# Notebook: redesigning a two-helix face against an archease domain

The target was an archease domain-containing protein from bacteria. Archeases are best known as partners of the RNA ligase RtcB. The binder was a minibinder of 63 residues.

Target sequence: MKDYDSPHWEHFEHMADIGVRGFGATPEEAFAQAALALSAVICDPASVREMEKVEVECEAADLELALADWLNALIYEMAVRHMVFGRFQVDIAGGRLKGIAWGEPLDPLRHRPAVEIKGATYTELEVEREAGGRWRAQCVVDV

Starting binder sequence: MSEEELEENIAIFKTMMEIRLGLVGALPKAEKSGDDELAEKLQKSIDILDDIKDEFLEKYFWN

Predicted starting complex, target first:
């Protein structure tokens, strides 16, 4: 059973699309878990080997906009490089988000990708500190 | 493809992703205002952009 404060992710339903949601003790952890939720839309993140890393950066003055930009930067990198990612690290400081994603080229036989993600949206876009103190980062992604 | 051509293609695709996010952000605002014609045109623009993005990836990044 997951601890309330432990980093974790989940999906939520939204019509024909899917919501990605990450939780953590900090916004950075919640963003990393949201990215795991994003990868999980495509394939099992545990099947992804950490062979290569990709770095991304975006503005973070507004955390909700930063989440959308973070997820879209990952979608862009997956599409252009034909890769999937399974581990993430996020640092938010000085109005900037710096992220690292580790993964490998997409392997249709081993990863068995479920869908292509078209983009993250502003639908259900929230980055909030919950009453119990943990952070939640979420939005709907189009598939 | 030359290094310069690759960089140009990367920049084009990044621009398309940025435009997409802007369009999906504008769509609910048009819907809330009741401007159905604008909302319909924004949705059509998103759909066309998605088609362009797919064709662009196939042509320049996926062989």
């Amino acid at each position: 059973m997951k601890d309330y404060d432990s980093p974790h992710w989940e999906h939520f339903e939204h019509m024909a699309d899917i919501g990605v949601r990450g939780f953590g003790a900090t916004p950075e952890e919640a963003f990393a878990q949201a990215a795991l939720a994003l990868s999980a839309v495509i394939c099992d993140p545990a099947s992804v080997r950490e062979m290569e890393k990709v770095e991304v950066e975006c503005e973070a003055a507004d955390l909700e906009l930063a989440l959308a930009d973070w997820l879209n930067a990952l979608i862009y990198e997956m599409a252009v490089r034909h890769m999937v990612f399974g581990r993430f690290q996020v640092d938010i400081a000085g109005g900037r988000l710096k992220g690292i994603a580790w993964g490998e080229p997409l392997d249709p036989l081993r990863h068995r990708p479920a869908v292509e993600i078209k983009g993250a949206t502003y639908t259900e876009l929230e980055v909030e500190r919950e009453a119990g103190g943990r952070w939640r980062a979420q939005c709907v992604v189009d598939v | 493809m030359s290094e310069e051509e690759l960089e140009e293609n990367i920049a084009i695709f990044k621009t398309m992703m940025e435009i997409r996010l802007g369009l999906v952000g504008a769509l609910p605002k048009a819907e809330k205002s009741g401007d159905d014609e604008l909302a319909e045109k924004l949705q059509k623009s998103i759909d066309i952009l998605d088609d362009i993005k797919d064709e662009f990836l196939e042509k320049y990044f996926w062989n």

The site combined a greasy helical patch with a polar edge. The target's helices supplied Asn72, Ile75, Tyr76, Ala79, Val80 and Arg81, and its strands supplied Lys118, Gly119, Ala120 and Asp142. Loop residues His82, Glu116, Thr121, Tyr122 and Thr123 completed it.

Two binder helices covered this surface. From helix 1, Phe13 lay against target Tyr76, Ala79 and Val80, while Arg20 formed a salt bridge with target Asp142. From helix 2, Leu57 and Phe61 reached the greasy patch, and Asp50 and Lys53 met target Lys118.

No binding was measured for anything here: structures and effects alike are computed predictions. Each round changed the running best, meaning the best design so far, and was compared with it.

## Round 1: Leu21Arg

As far as binding the target goes, Leu21Arg was predicted to be strongly detrimental, and the starting design stayed the running best. Leu21, on binder helix 1, had packed against target Tyr122. The variant gave no reliable model of the complex, so the arginine's own contacts are unknown. A likely reason is that a long, charged side chain replaced a compact, greasy one beside an aromatic residue.

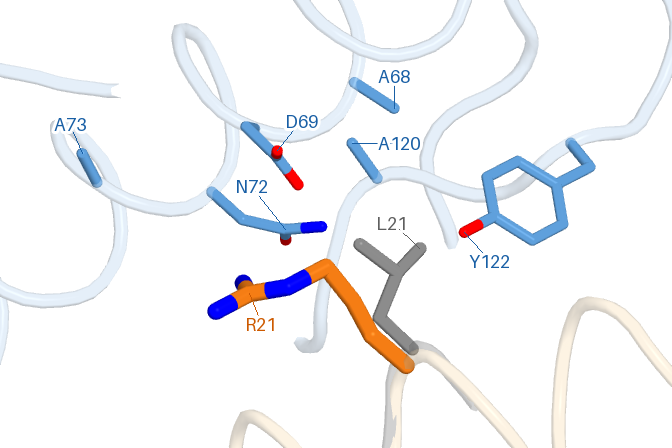
Leu21Arg laid onto the earlier design's pose, with the old side chain gray, the new one orange and target residues including Asn72, Ala120 and Tyr122 blue. These views use one predicted model apiece and draw its polar contacts as dashes; the description keeps to bonds found in a majority of the models.

## Round 2: Arg20Lys

The Arg20Lys variant's affinity for the target was estimated to be far lower than that of the running best, which did not change. Arg20, on binder helix 1, had packed on target Lys118 and Asp142 and formed a salt bridge with Asp142. No trustworthy placement came back for the lysine. Since lysine is also positively charged, charge alone was probably not enough; arginine's larger head group, which can form more hydrogen bonds, may have mattered.

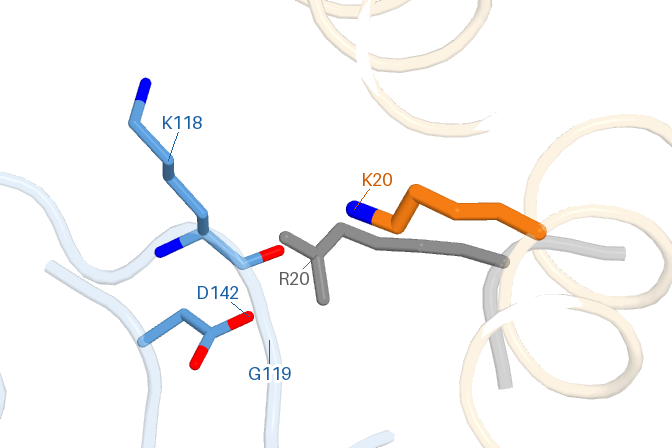
Arg20Lys laid onto the earlier design's pose, near target Lys118, Gly119 and Asp142.

## Round 3: Asp50Ser

Our calculations indicated that Asp50Ser strongly disfavored complex formation with the target, so it was not carried forward. Asp50, on binder helix 2, had rested against target Lys118. Serine is smaller and uncharged, and the loss of a negative charge beside a lysine is a plausible cause. The model did not settle on a position for the variant, so its new contacts could not be read.

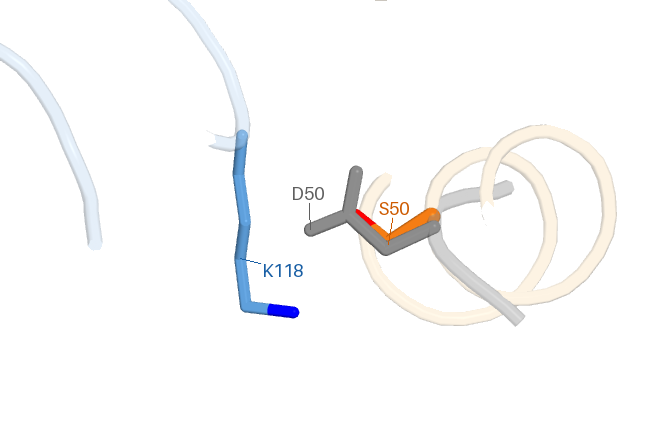
Asp50Ser laid onto the earlier design's pose, near target Lys118.

## Round 4: Arg20Asp, Asp50Glu and Phe61Gln

As far as binding the target goes, the combination Arg20Asp, Asp50Glu and Phe61Gln was predicted to be strongly detrimental, and the running best stood. Arg20 had held target Asp142, Asp50 had touched target Lys118, and Phe61, late in binder helix 2, had packed on target Val80. With no dependable complex to inspect, the three effects cannot be separated. Arg20Asp would set a negative charge near a negative target residue, a likely contributor, while Asp50Glu kept its charge and Phe61Gln gave up an aromatic ring for a polar chain.

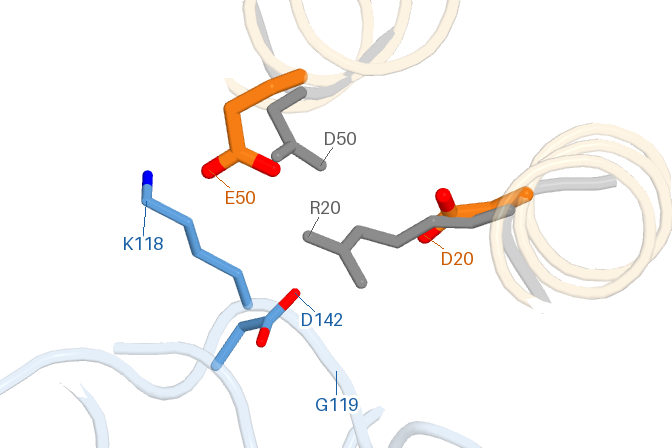
Arg20Asp and Asp50Glu laid onto the earlier design's pose, near target Lys118, Gly119 and Asp142.

## Round 5: Arg20Gln and Val24Gln

The affinity of the Arg20Gln and Val24Gln variant for the target was estimated to be far lower than that of the running best, which remained in place. Arg20 had its salt bridge to target Asp142, and Val24, one turn further along binder helix 1, had packed on target Thr121. Glutamine is polar but uncharged, so it could not replace that salt bridge, which may explain part of the loss. The share due to Val24Gln is unknown, as the variant's pose was too uncertain to interpret.

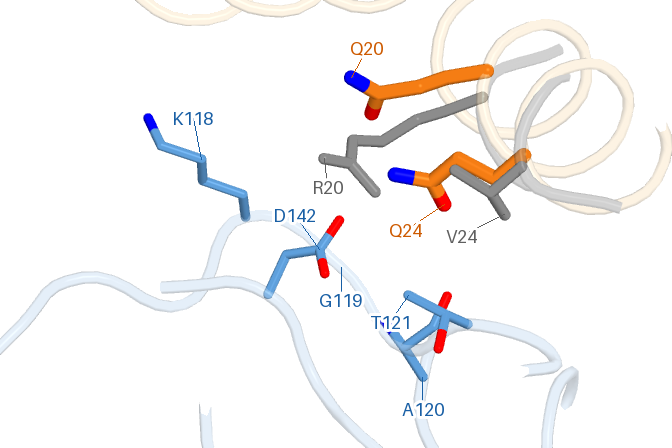
Val24Gln and Arg20Gln laid onto the earlier design's pose, near target Lys118, Gly119, Ala120, Thr121 and Asp142.

## Round 6: Arg20His and Gly25Asp

Our calculations indicated that Arg20His together with Gly25Asp strongly disfavored complex formation with the target. Neither substitution was kept. Histidine is shorter than arginine and often uncharged, so it was probably a poor substitute opposite target Asp142. Gly25, on binder helix 1, had made only a slight contact with target Tyr122, and aspartate brought both bulk and charge there. No firm structure emerged to show which change mattered more.

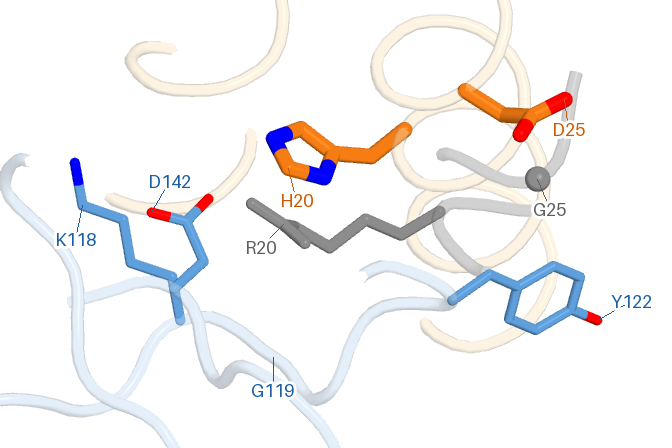
Arg20His and Gly25Asp, near target Lys118, Gly119, Tyr122 and Asp142.

## Round 7: Lys14Arg, Arg20Lys and Leu21Lys

As far as binding the target goes, the combination Lys14Arg, Arg20Lys and Leu21Lys was predicted to be strongly detrimental, leaving the running best as it was. All three positions lie on binder helix 1: Lys14 had packed on target Tyr76, Arg20 had bridged to target Asp142, and Leu21 had packed on target Tyr122. Arg20Lys had already been predicted to be very costly alone, so this result says little about the other two. The variant's contacts could not be determined.

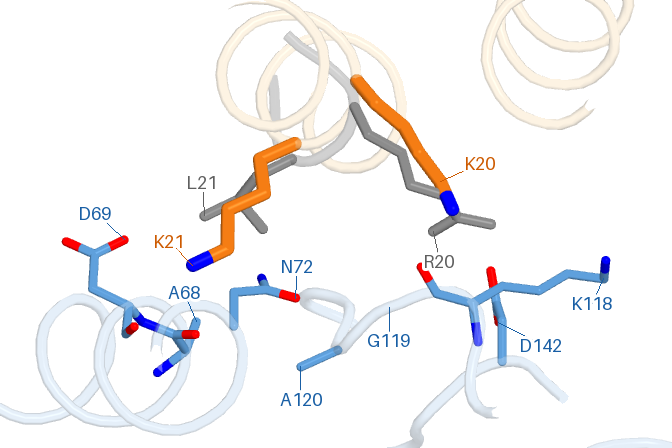
Leu21Lys and Arg20Lys laid onto the earlier design's pose, near target residues including Asn72, Lys118, Ala120 and Asp142.

## Round 8: Lys14Gln, Arg20Asp and Leu57Ser

The affinity of the Lys14Gln, Arg20Asp and Leu57Ser variant for the target was estimated to be far lower than that of the running best, so nothing was carried forward. Lys14 had packed on target Tyr76, Arg20 had paired with target Asp142, and Leu57, on binder helix 2, had covered target Ala79 and Val80. Reversing the charge at position 20 and swapping a greasy leucine for a small polar serine could each have hurt. The calculation offered no reliable pose to divide the blame.

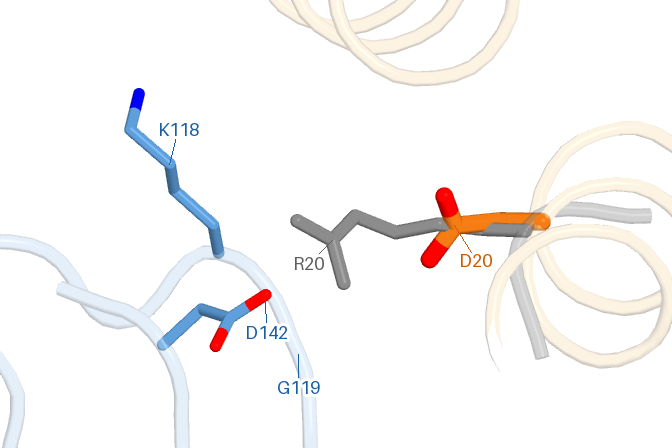
Arg20Asp laid onto the earlier design's pose, near target Lys118, Gly119 and Asp142.

## Round 9: Arg20Trp and Leu57Val

Our calculations indicated that Arg20Trp with Leu57Val strongly disfavored complex formation with the target, and the running best was unchanged. Tryptophan is large but carries no positive charge, so it could not keep the salt bridge to target Asp142; that is the likelier problem. Leu57Val was milder, keeping a greasy side chain but a smaller one where leucine had met target Ala79 and Val80. Its separate effect remains unknown, because the modelled complex was not dependable.

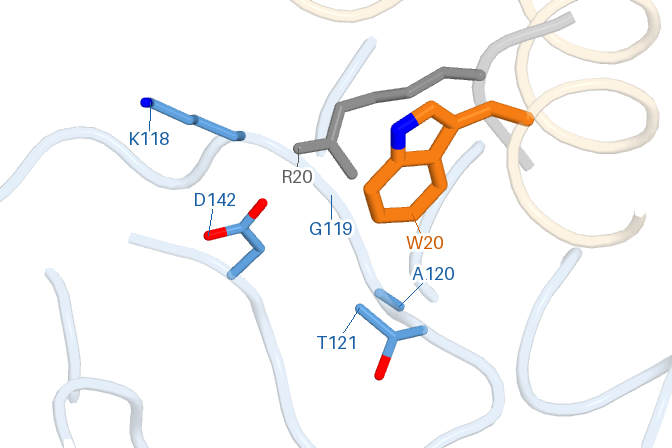
Arg20Trp, near target Lys118, Gly119, Ala120, Thr121 and Asp142.

## Round 10: Ile48Glu

As far as binding the target goes, Ile48Glu was predicted to be beneficial, and it became the running best. Position 48 lies on binder helix 2, and neither the isoleucine nor the glutamate had a lasting contact with the target. The interface therefore does not explain the gain. Glu48 was carried forward.

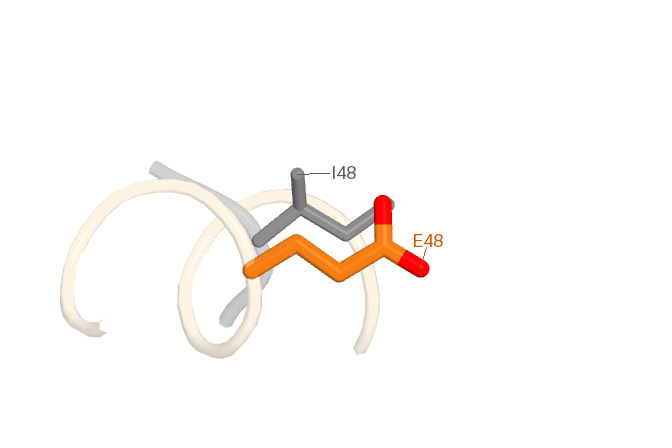
Ile48Glu, with no target residue close enough to be drawn.

## Round 11: Arg20His and Asp54Pro

The affinity of the Arg20His and Asp54Pro variant for the target was estimated to be far lower than that of the running best, which kept Glu48. Arg20 still held target Asp142 before the change. Asp54, on binder helix 2, formed a salt bridge with target Lys118 but also sat near the like-charged target Glu116. Proline removes the charge and tends to disrupt helices, a plausible source of harm alongside the loss of arginine. The variant had no well-defined pose, and the two effects stay entangled.

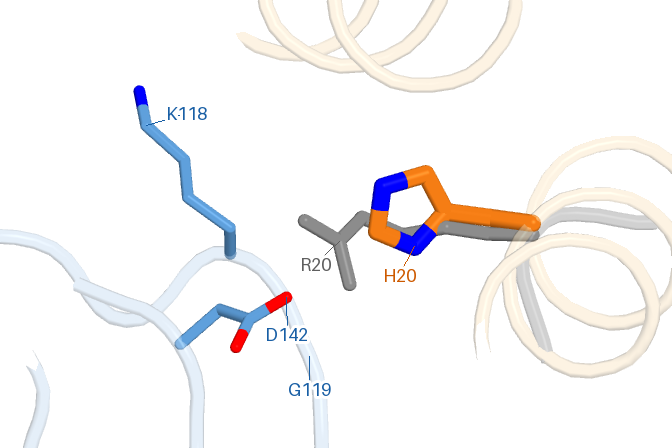
Arg20His laid onto the earlier design's pose, near target Lys118, Gly119 and Asp142.

## Round 12: Leu21Val

Our calculations indicated that Leu21Val strongly disfavored complex formation with the target, so Leu21 stayed. In the running best it packed on target Thr121 and Tyr122. Valine kept the contact with Tyr122 but lost the one with Thr121. The shorter side chain probably filled this spot less well, though one lost contact seems a thin explanation for so large a predicted drop.

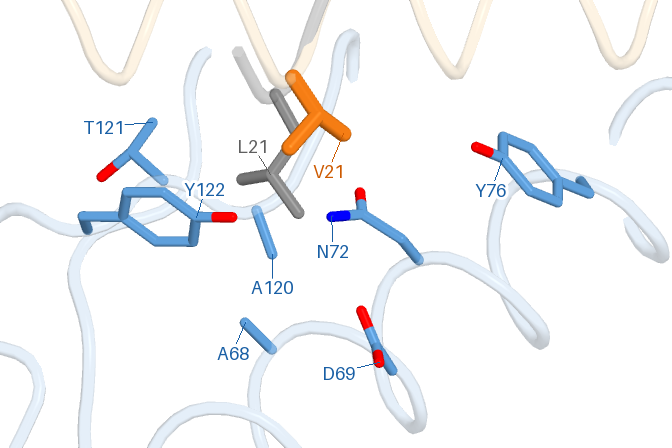
Leu21Val, near target residues including Asn72, Tyr76, Ala120, Thr121 and Tyr122.

## Round 13: Lys14Glu

As far as binding the target goes, Lys14Glu was predicted to be detrimental, though not among the severest losses, and the running best was retained. Lys14 packed on target Tyr76 from binder helix 1, and so did the glutamate. The substitution reversed the side chain's charge, but the contacts themselves do not show why that should matter.

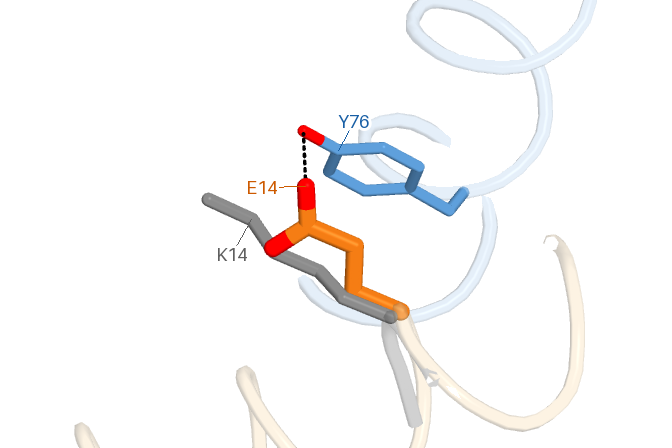
Lys14Glu, near target Tyr76.

## Round 14: Leu21Gln and Phe61Leu

The affinity of the Leu21Gln and Phe61Leu variant for the target was estimated to be higher than that of the running best, and both substitutions were carried forward. Gln21 still packed on target Tyr122, and it gained hydrogen bonds to target Asn72, Tyr122 and the backbone of Ala120. Leu61 kept the packing on target Val80 that Phe61 had made. Elsewhere, Val24 gained packing on Tyr122, while Ile10 lost its packing on Tyr76 and Met17 lost Asn72 and Ile75. The new hydrogen bonds may have outweighed those losses, but the two substitutions were not tested apart.

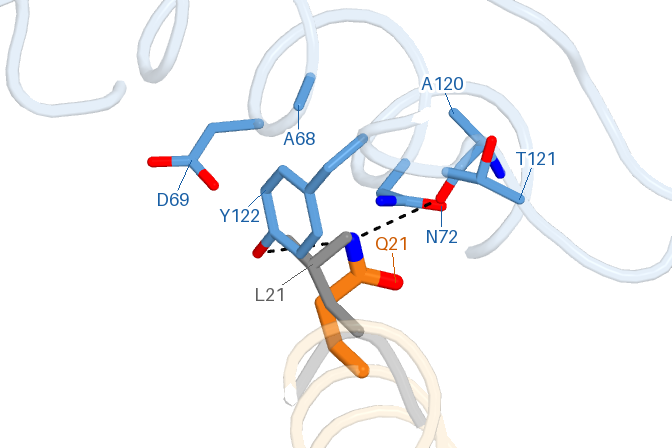
Leu21Gln, near target residues including Asn72, Ala120, Thr121 and Tyr122.

## Round 15: Ile10Arg, Val24Ser and Lys53Met

Our calculations indicated that Ile10Arg, Val24Ser and Lys53Met together favored complex formation with the target, and all three joined the running best. Ile10 had only grazed target Tyr76. Arg10 packed on target Val80, and its backbone hydrogen-bonded to Tyr76, although its charge sat close to the like-charged target Arg81. Ser24 gave up packing on Thr121 and Tyr122 for a faint contact with Asp142, and Met53 lost a light touch on Lys118. Met17 regained Ile75, while Gln21 lost its bond to Asn72. The added contacts at position 10 may have helped, but no single substitution can be credited.

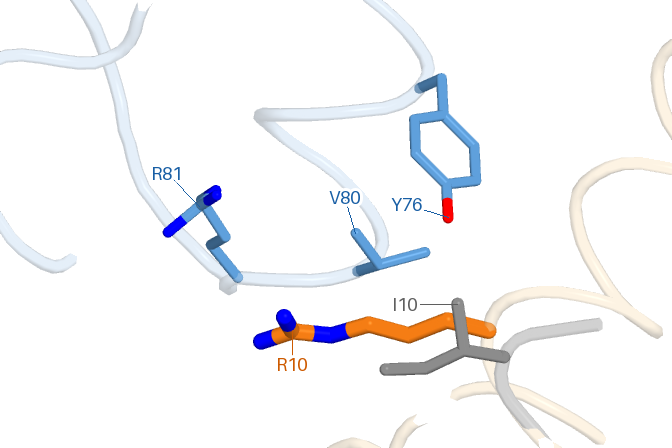
Ile10Arg, near target Tyr76, Val80 and Arg81.

## Round 16: Ala11Phe

As far as binding the target goes, Ala11Phe was predicted to be strongly detrimental, and Ala11 was kept. This small residue on binder helix 1 had scarcely met target Tyr76. Phenylalanine is much bulkier and may not have fitted there, but the prediction gave no clear placement from which to confirm a clash.

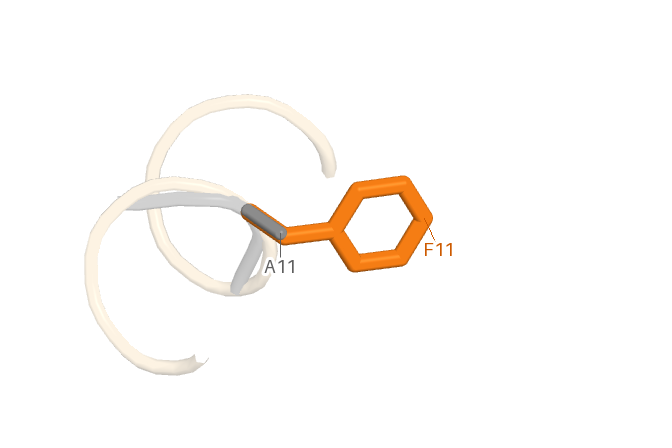
Ala11Phe laid onto the earlier design's pose, with no target residue close enough to be drawn.

## Round 17: Pro28Val and Gln43Arg

The affinity of the Pro28Val and Gln43Arg variant for the target was estimated to be higher than that of the running best, and both substitutions were carried forward. Pro28, on binder helix 1, had brushed target Thr123; Val28 instead packed on target Tyr122. Position 43, on binder helix 2, had no stable target contact before or after. The new greasy contact at 28 is a reasonable partial explanation, but Gln43Arg was not tested separately.

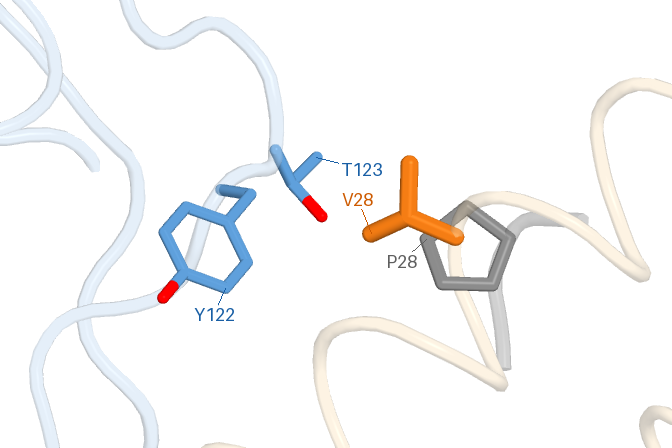
Pro28Val, near target Tyr122 and Thr123.

## Round 18: Phe13Ile and Asp50Thr

Our calculations indicated that Phe13Ile with Asp50Thr strongly disfavored complex formation with the target, and neither was adopted. Ile13 kept target Tyr76 and Val80 but lost Ala79, while Thr50 still packed on target Lys118. Arg20 lost its packing and salt bridge with Asp142, gaining a hydrogen bond to the backbone of Lys118. Gln21 also lost its packing on Tyr122, whereas Leu57 gained Val80. The broken salt bridge probably contributed, though which substitution disturbed it is unclear.

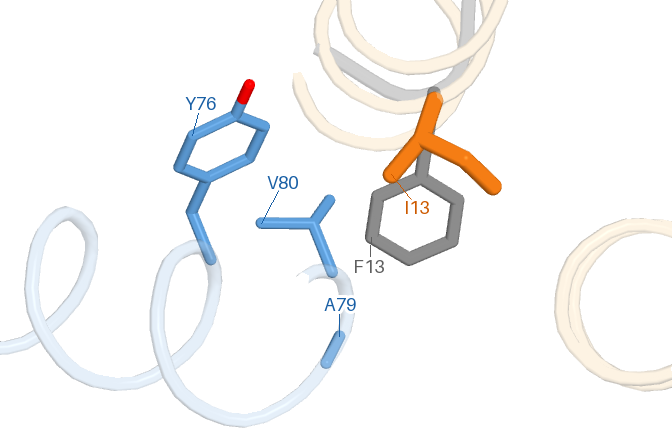
Phe13Ile, near target Tyr76, Ala79 and Val80.

## The final design

The best design overall was the one from round 17, predicted to bind far better than the start. It carries Ile10Arg, Leu21Gln, Val24Ser, Pro28Val, Gln43Arg, Ile48Glu, Lys53Met and Phe61Leu.

Final binder sequence: MSEEELEENRAIFKTMMEIRQGLSGALVKAEKSGDDELAEKLRKSIDELDDIMDEFLEKYLWN

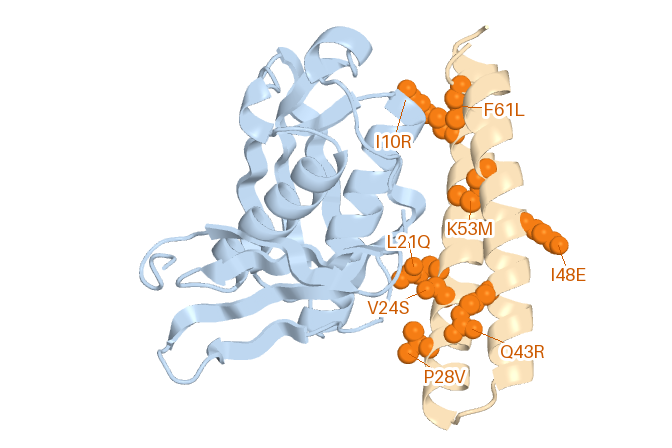
The whole final complex, with the target pale blue, the binder pale orange and the side chains that differ from the start shown as orange spheres.

## What this target wants from a binder

The predictions favor an arginine at binder position 20, facing target Asp142. Every replacement tried there came with a large predicted loss, and lysine did so alone, so positive charge by itself appears insufficient. Position 21 favors a neutral side chain long enough to engage target Tyr122. Glutamine was accepted alongside Phe61Leu, whereas arginine and valine each fared much worse alone.

The greasy patch of target Tyr76, Ala79 and Val80 is best met by greasy side chains: Phe13, Leu57 and Leu61 in the final model. Support for keeping Phe13 and Leu57 is indirect, since their replacements were tested only alongside other changes. Leucine at 61 was compatible with a gain, again in company. Valine at 28 may add useful packing on Tyr122.

Near target Lys118, aspartate at binder position 50 is favored, as serine alone was predicted to be very costly. Asp54 also pairs with that lysine, although its only replacement, proline, came with a change at Arg20. Lys14 is better not turned into glutamate, and Ala11 is better kept small.

Finally, not every predicted gain came from the interface. Ile48Glu helped without touching the target, a reminder that contacts explain only part of these predictions.